# Editing a minibinder against a bacterial acetyltransferase

The target is a bacterial GNAT family N-acetyltransferase.

Target sequence: MRCWQWKSFQALSLDELYDVLALRQEVFVVEQRSIYQDVDGFDRSAEHLLLHTESQGTRLLAGYLRVLPPGAKYPQASSLGRVVTSPHARGQGLGRELVTRGLARLDSLYPQAAVHIGAQHYLQRFYEGFGFQTQGDVYDEDGIPHIDMVRPAGGPR

Starting binder: QRLSEEDQEEIEEIKEIANALLDILEELEEEVDPDDEEALEFIDMLMDLVYMLEFEAQREVMRRR

Predicted complex (target, then binder):
Amino acid sequence: MRCWQWKSFQALSLDELYDVLALRQEVFVVEQRSIYQDVDGFDRSAEHLLLHTESQGTRLLAGYLRVLPPGAKYPQASSLGRVVTSPHARGQGLGRELVTRGLARLDSLYPQAAVHIGAQHYLQRFYEGFGFQTQGDVYDEDGIPHIDMVRPAGGPR
Amino acid sequence: QRLSEEDQEEIEEIKEIANALLDILEELEEEVDPDDEEALEFIDMLMDLVYMLEFEAQREVMRRR
Repeated sequence: MRCWQWKSFQALSLDELYDVLALRQEVFVVEQRSIYQDVDGFDRSAEHLLLHTESQGTRLLAGYLRVLPPGAKYPQASSLGRVVTSPHARGQGLGRELVTRGLARLDSLYPQAAVHIGAQHYLQRFYEGFGFQTQGDVYDEDGIPHIDMVRPAGGPR
Repeated sequence: QRLSEEDQEEIEEIKEIANALLDILEELEEEVDPDDEEALEFIDMLMDLVYMLEFEAQREVMRRR
């Protein structure tokens, strides 16, 4: 069973925040072998999307992302990031579902703002499928190639 | 940080190979019976593998620098 919840930072329980940070660390730092400051100061101003699954009485944080308002990270654009699925829930299309829901949320909250992301370069094709277009050149961030990408306001036609 | 021209070329080559594989997989996905859930799941797993291989290859380029 899948449970999707949007939560402000202030609405996260301590256990939810711990689980979110643990999942991000497991994938972005440990699995990807990239040393960087994942808790970067934007979580307090973010809205957090949590996907919990339950199987045989076991509850799992299976997926997560955060969205940022215009003016937080980018002066005139909203953003989404920290898109992650649990290693225990892969192969179920959850990454696409997460981004679909994140963009729907941003379109509802900030219909006049573009969405700007700094994507890991290997995901360029994935994000192009949501209407993102590259902006600028590939750059090195924390040992992983990245590319800025922008999705126009109002979503895809 | 900007990448050297050599690193940029290697990253682009890796992307071109991954995109070629993903193009083939998307075409196969279109040919499969939409009710054949096992075949669709297998193709999705292959696409995930291509993305993972692209990631590891690109990071190897960065690591050598």

Every structure and every gain or loss in binding described here comes from computation, and none has been checked by experiment.

## 1. What does K15L/N19F/E54H do?

Result: The variant is predicted to bind far worse than the starting design, which remains the template. Originally, binder K15 rests against target H121 and Q124, N19 hydrogen-bonds to target R125, and E54 lies against target Y122. The variant cannot be placed reliably, so the responsible edit is unclear.

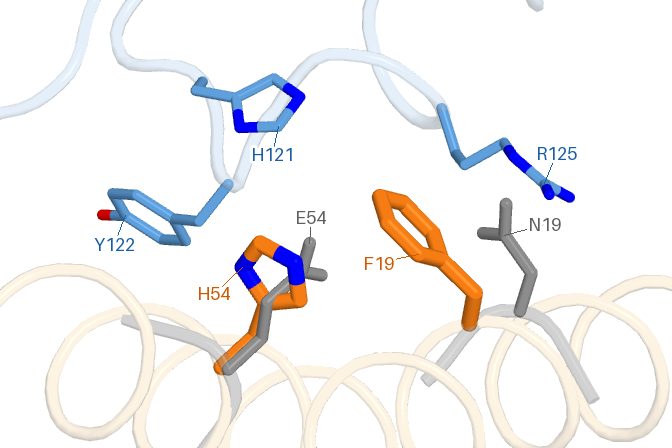
N19F/E54H near target H121, Y122 and R125, with old side chains gray, new ones orange and target residues blue. Dashes in these pictures mark polar contacts in a single prediction; some don't hold up in repeat predictions, and the text doesn't count them.

## 2. How does Y51E/Q58L fare?

Result: These edits are predicted to be severely damaging, and no dependable binding pose emerges. In the template, Y51 contacts target Y122 and F126, while Q58 hydrogen-bonds to target H121 and the Y122 backbone. Replacing a ring with a charge may suit that aromatic patch poorly.

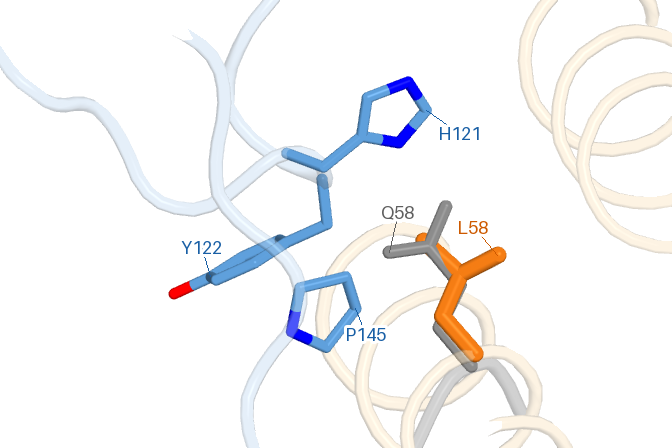
Q58L beside target H121, Y122 and P145.

## 3. What follows from Q1N/D48T?

Result: The pair is expected to reduce affinity sharply, leaving the pose uncertain. Binder Q1 bonds to target D140 through backbone atoms, which asparagine also has, and D48 only grazes target G91. These contacts do not explain so large a loss.

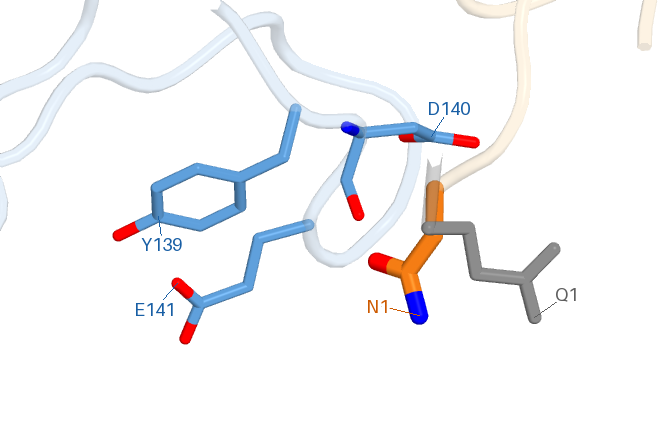
Q1N laid onto the template's pose, near target Y139, D140 and E141.

## 4. What does K15R/D48E change?

Result: Binding is predicted to be better, and this becomes the template. R15 keeps the lysine's contacts with target H121 and Q124. On the second helix, E48 now leans on target R90 and hydrogen-bonds to the G91 backbone. Glutamate's extra carbon plausibly brings that loop within reach, though either edit may contribute.

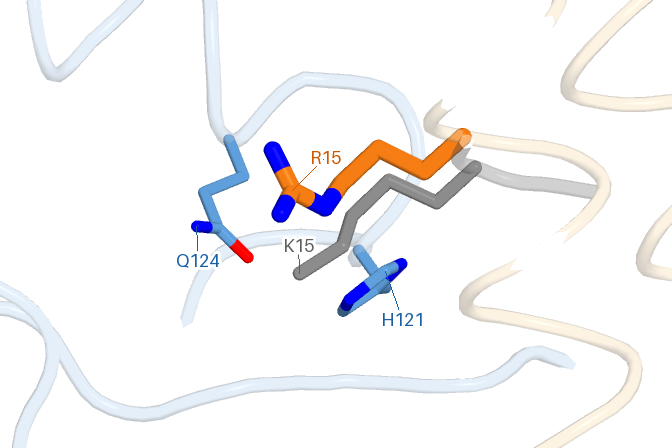
K15R beside target H121 and Q124.

## 5. How does D23E/E48K/E56N compare?

Result: The combination is predicted to bind much worse, with no trustworthy pose. The template's D23 and E56 form salt bridges with target R125 and R33, respectively. Removing the charge at 56 and putting a positive one near target R90 probably suits this arginine-rich surface badly.

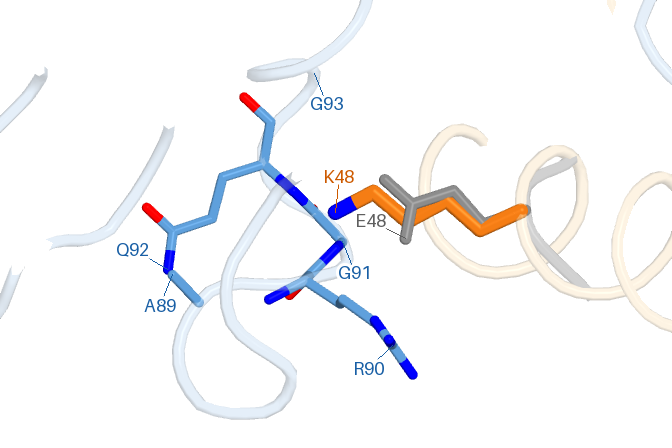
E48K laid onto the template's pose, near target R90, G91 and Q92.

## 6. What happens with Q1N/Q58S?

Result: The edits are expected to reduce affinity. N1 preserves the backbone bond to target D140. S58, however, loses glutamine's hydrogen bonds and packing at target H121 and Y122, and only brushes P145. Serine seems too short to fill this site, and minor contacts gained elsewhere apparently do not compensate.

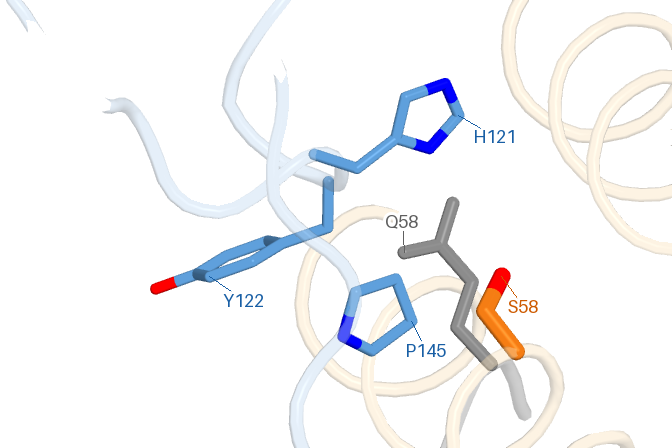
Q58S beside target H121, Y122 and P145.

## 7. What does D7E/Q8R/D44S do?

Result: This set is predicted to be advantageous and is carried forward. R8 settles against target V138, which glutamine hardly reached. Position 7 still makes no lasting contact, and S44, like the aspartate, only skims target G91 and G93. The added packing may help, but no edit is tested alone.

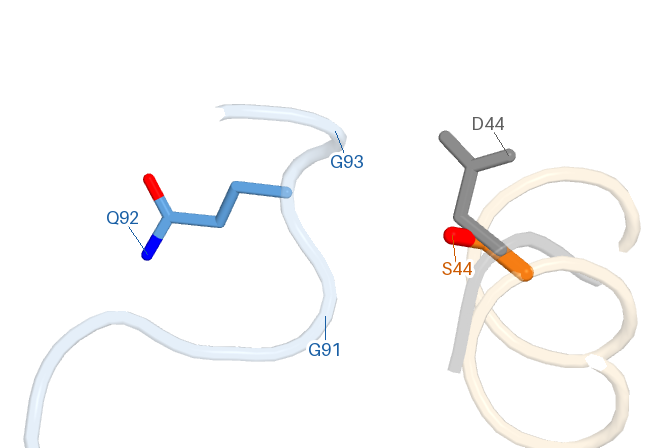
D44S near target G91, Q92 and G93.

## 8. How does E41D/Y51H fare?

Result: A large drop in affinity is predicted. D41 gives up a faint contact with target G91. H51 still meets target Y122 but no longer reaches F126, suggesting that the smaller, more polar ring covers this patch less well than tyrosine.

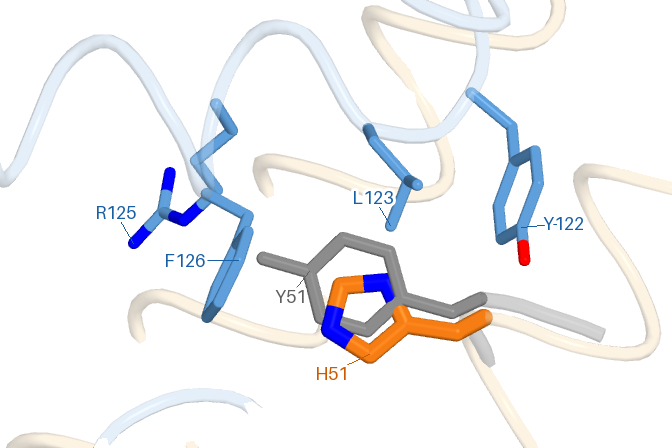
Y51H near target Y122, L123, R125 and F126.

## 9. What follows from D23N/E56Y/R65Q?

Result: The variant is predicted to bind worse. At N23, a hydrogen bond replaces the salt bridge to target R125. Y56 trades the bridge to target R33 for a bond to the E31 backbone, and Q65 loses the bridge to target D140. Neutral side chains seem to be weaker partners for these charges.

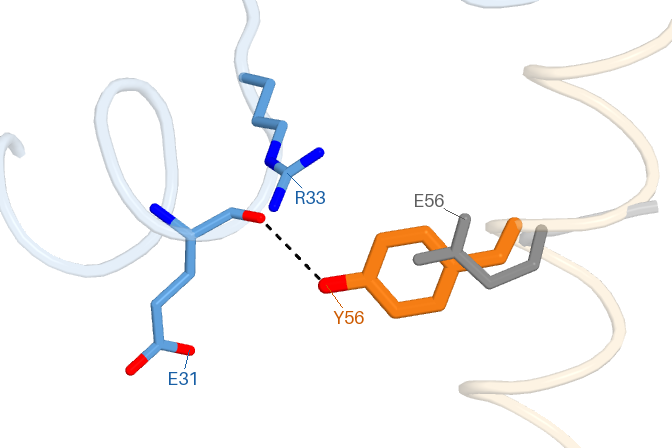
E56Y beside target E31 and R33.

## 10. What does L22V/E48D/Y51R change?

Result: These edits are expected to reduce affinity greatly. The shorter V22 scarcely reaches target R125, and D48 loses the bond to the target's G91 backbone. R51 keeps target Y122 but loses F126 and brings a positive charge near R125, probably causing repulsion. Neighboring binder N19 and Q58 also lose hydrogen bonds.

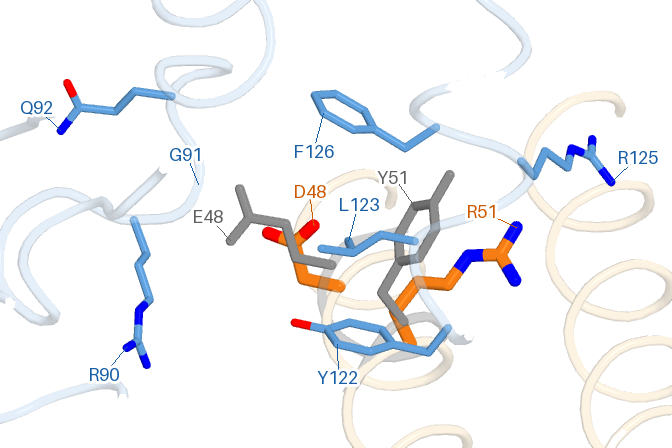
Y51R/E48D near target R90, G91, Y122, R125 and F126.

## 11. What happens with L22P/E26N/Y51R?

Result: The set is predicted to be highly damaging, and its pose is unresolved. In the template, L22 lies against target R125 and E26 pairs with its charge. Proline may distort the first helix, asparagine cannot form that salt bridge, and the tyrosine at 51 is again missing.

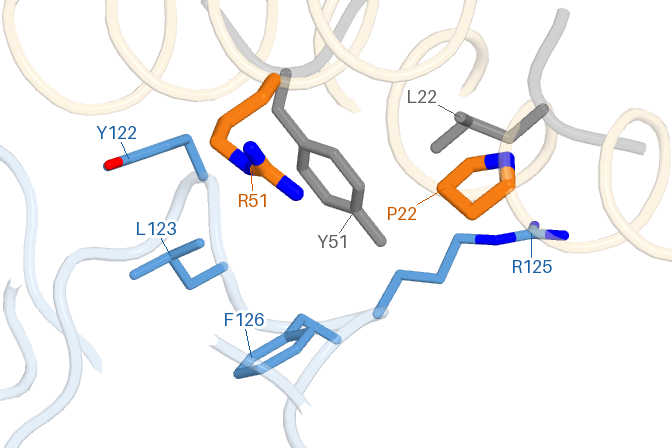
Y51R/L22P laid onto the template's pose, near target Y122, R125 and F126.

## 12. What does E9R/E27R do?

Result: Both charge reversals together are predicted to be tolerated, with essentially no change, and the template stays. Neither first-helix position holds a steady contact with the target before or after, which likely explains the indifference.

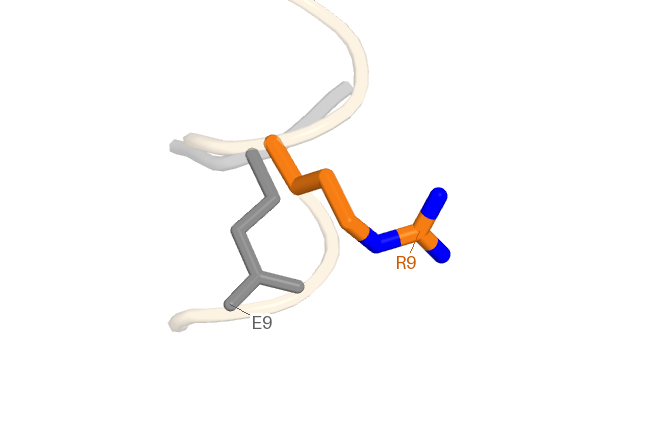
E9R, with no target residue close enough to be drawn.

## 13. How does R15M/F55W compare?

Result: Predicted binding is far worse, and no reliable pose is found. The template's R15 contacts target H121 and Q124, while F55 nestles among target Q32, Y122 and I144. Tryptophan may crowd that site, or the charge at 15 may be missed.

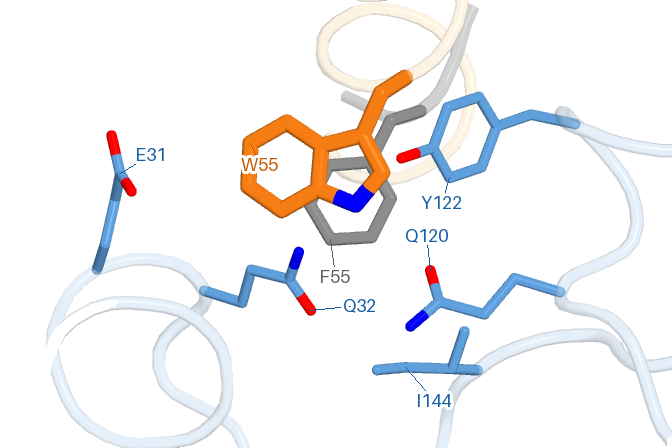
F55W among target Q32, Q120, Y122 and I144.

## 14. What follows from N19E/E26W/F55L?

Result: A steep loss of affinity is expected, without a credible pose. The edits alter N19's hydrogen bond to target R125, remove E26's salt bridge to it, and take the aromatic ring away from target Y122 and I144. Any of these could contribute.

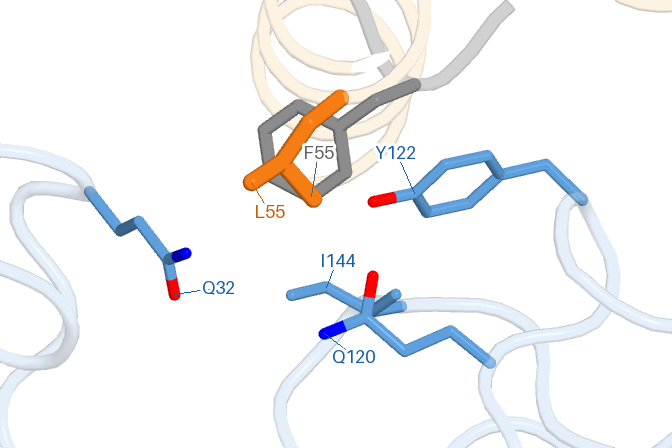
F55L among target Q32, Q120, Y122 and I144.

## 15. How does E26N/Q58M/M62I fare?

Result: The variant is predicted to bind much worse. N26 loses the salt bridge and hardly meets target R125. M58 gives up glutamine's hydrogen bonds but lies against target H121, Y122 and P145, while I62 retains methionine's contacts with target D140, G143 and P145. Binder L3 and R15 also lose contacts, so the missing bridge is only one suspect.

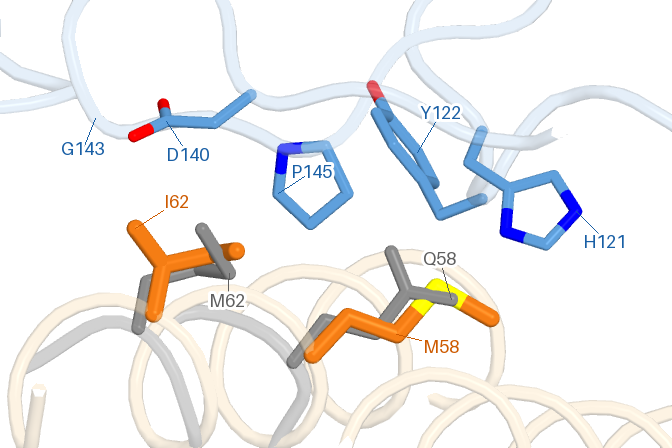
M62I/Q58M near target H121, Y122, D140, G143 and P145.

## 16. What does I11L/E54M/Q58M change?

Result: These edits are expected to enhance affinity, and they enter the template. L11 extends isoleucine's contact with target H121 to V138 and P145. M54 stays against target Y122, and M58 again exchanges hydrogen bonds for packing on target H121, Y122 and P145. Binder Y51 now also reaches target L123.

Nonpolar side chains plausibly cover these rings well. Since Q58M appears in trial 15 too, that predicted loss more likely involves E26N or M62I.

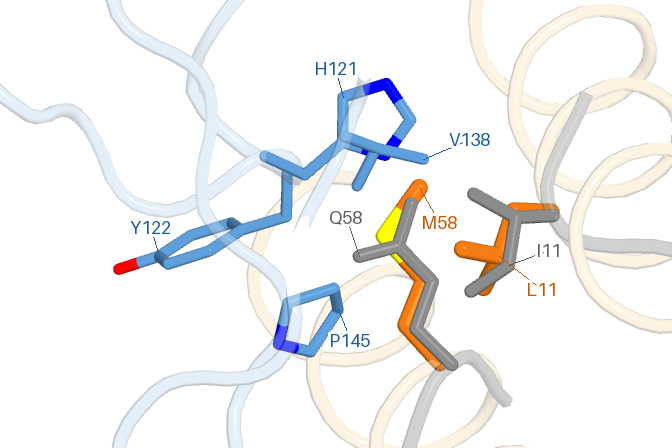
Q58M/I11L near target H121, Y122, V138 and P145.

## 17. What happens with E26D/E41L/M58I?

Result: The combination is predicted to be damaging. D26 keeps the salt bridge to target R125, and L41 gains contact with target Q92. I58 holds target Y122 and P145 but loses H121, while binder M62 slips off target G143. Branched isoleucine may lack methionine's reach.

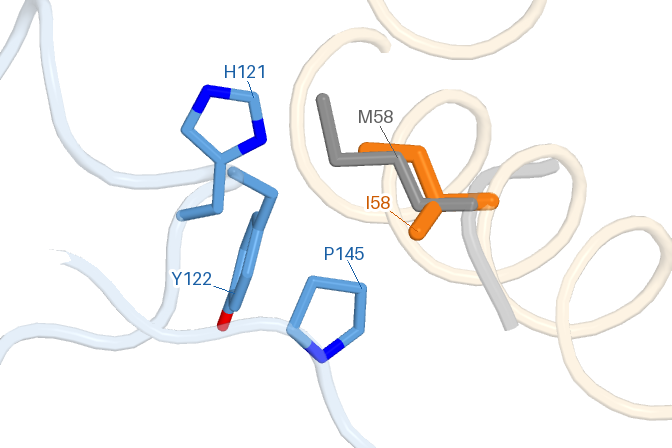
M58I beside target H121, Y122 and P145.

## 18. What does N19D/Y51R do?

Result: Affinity is expected to fall sharply. D19 touches target R125 but loses asparagine's hydrogen bond, despite the complementary charge. R51 retains target Y122 while giving up L123 and F126, again suggesting that tyrosine fits better. Binder L3 also loses target Y139 and D140.

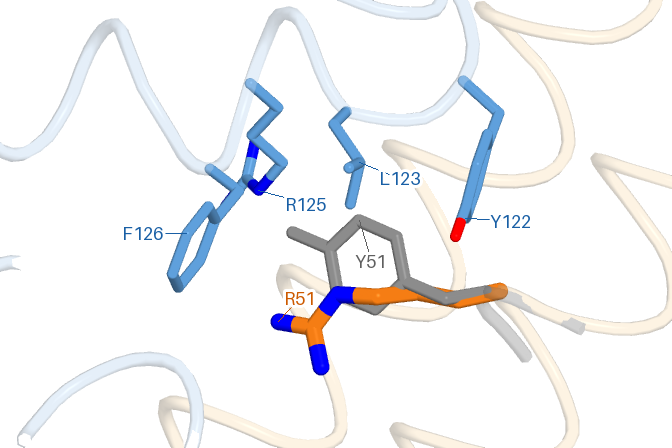
Y51R near target Y122, L123, R125 and F126.

## 19. How does L22I/R59H compare?

Result: The pair is predicted to be tolerated, binding about as well as the template, which is kept. I22 contacts target R125 as leucine does. H59 removes a positive charge beside target R33 but also loses the packing there, and binder L11 loses target H121. These effects may cancel.

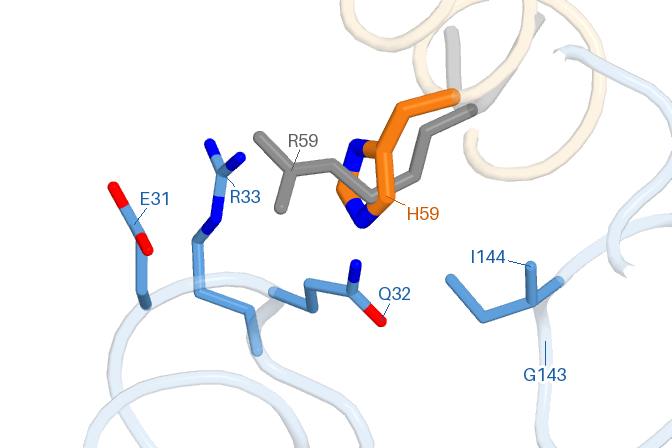
R59H near target Q32, R33 and I144.

## Which design comes out ahead?

The design from trial 16 is predicted to bind far better than the start. It carries D7E/Q8R/I11L/K15R/D44S/D48E/E54M/Q58M, and in its modelled complex S44 hydrogen-bonds to the backbone of target G91 and G93.

Final binder: QRLSEEEREELEEIREIANALLDILEELEEEVDPDDEEALEFISMLMELVYMLMFEAMREVMRRR

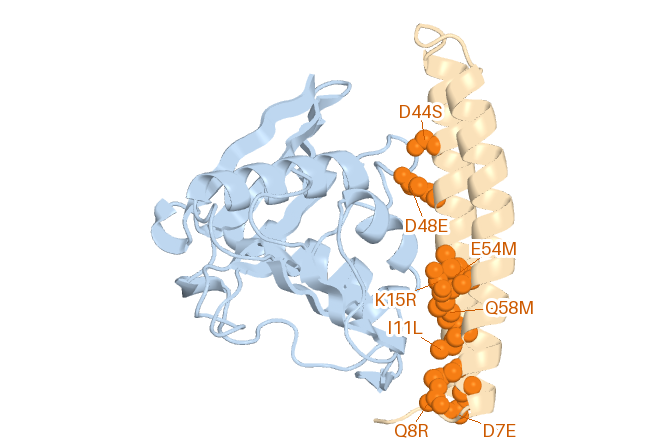
The final complex, with the target pale blue, the binder pale orange and side chains that differ from the start as orange spheres.

## What does this target want from a binder?

Because edits come in groups, preferences at single positions are inferences. The predictions favor broad coverage of the target surface around H121, Y122, F126, I144 and P145, using binder Y51 and F55 with nonpolar L11, M54, M58 and M62. Every variant replacing Y51 or F55 is predicted to bind far worse, and those with serine or branched side chains at 58 also fall behind.

Around this patch, the predictions favor acids at binder 23 and 26 for target R125, supported by N19 and leucine or isoleucine at 22. Binder E56 pairs with target R33 and R65 with target D140, while E48 reaches the target's R90 and G91. Arginine appears suitable at binder 8 and 15.

The models argue against neutralizing those salt bridges, shortening E48 or making it positive, and putting proline in the first helix. Binder positions 9 and 27, clear of the target, appear to accept either charge.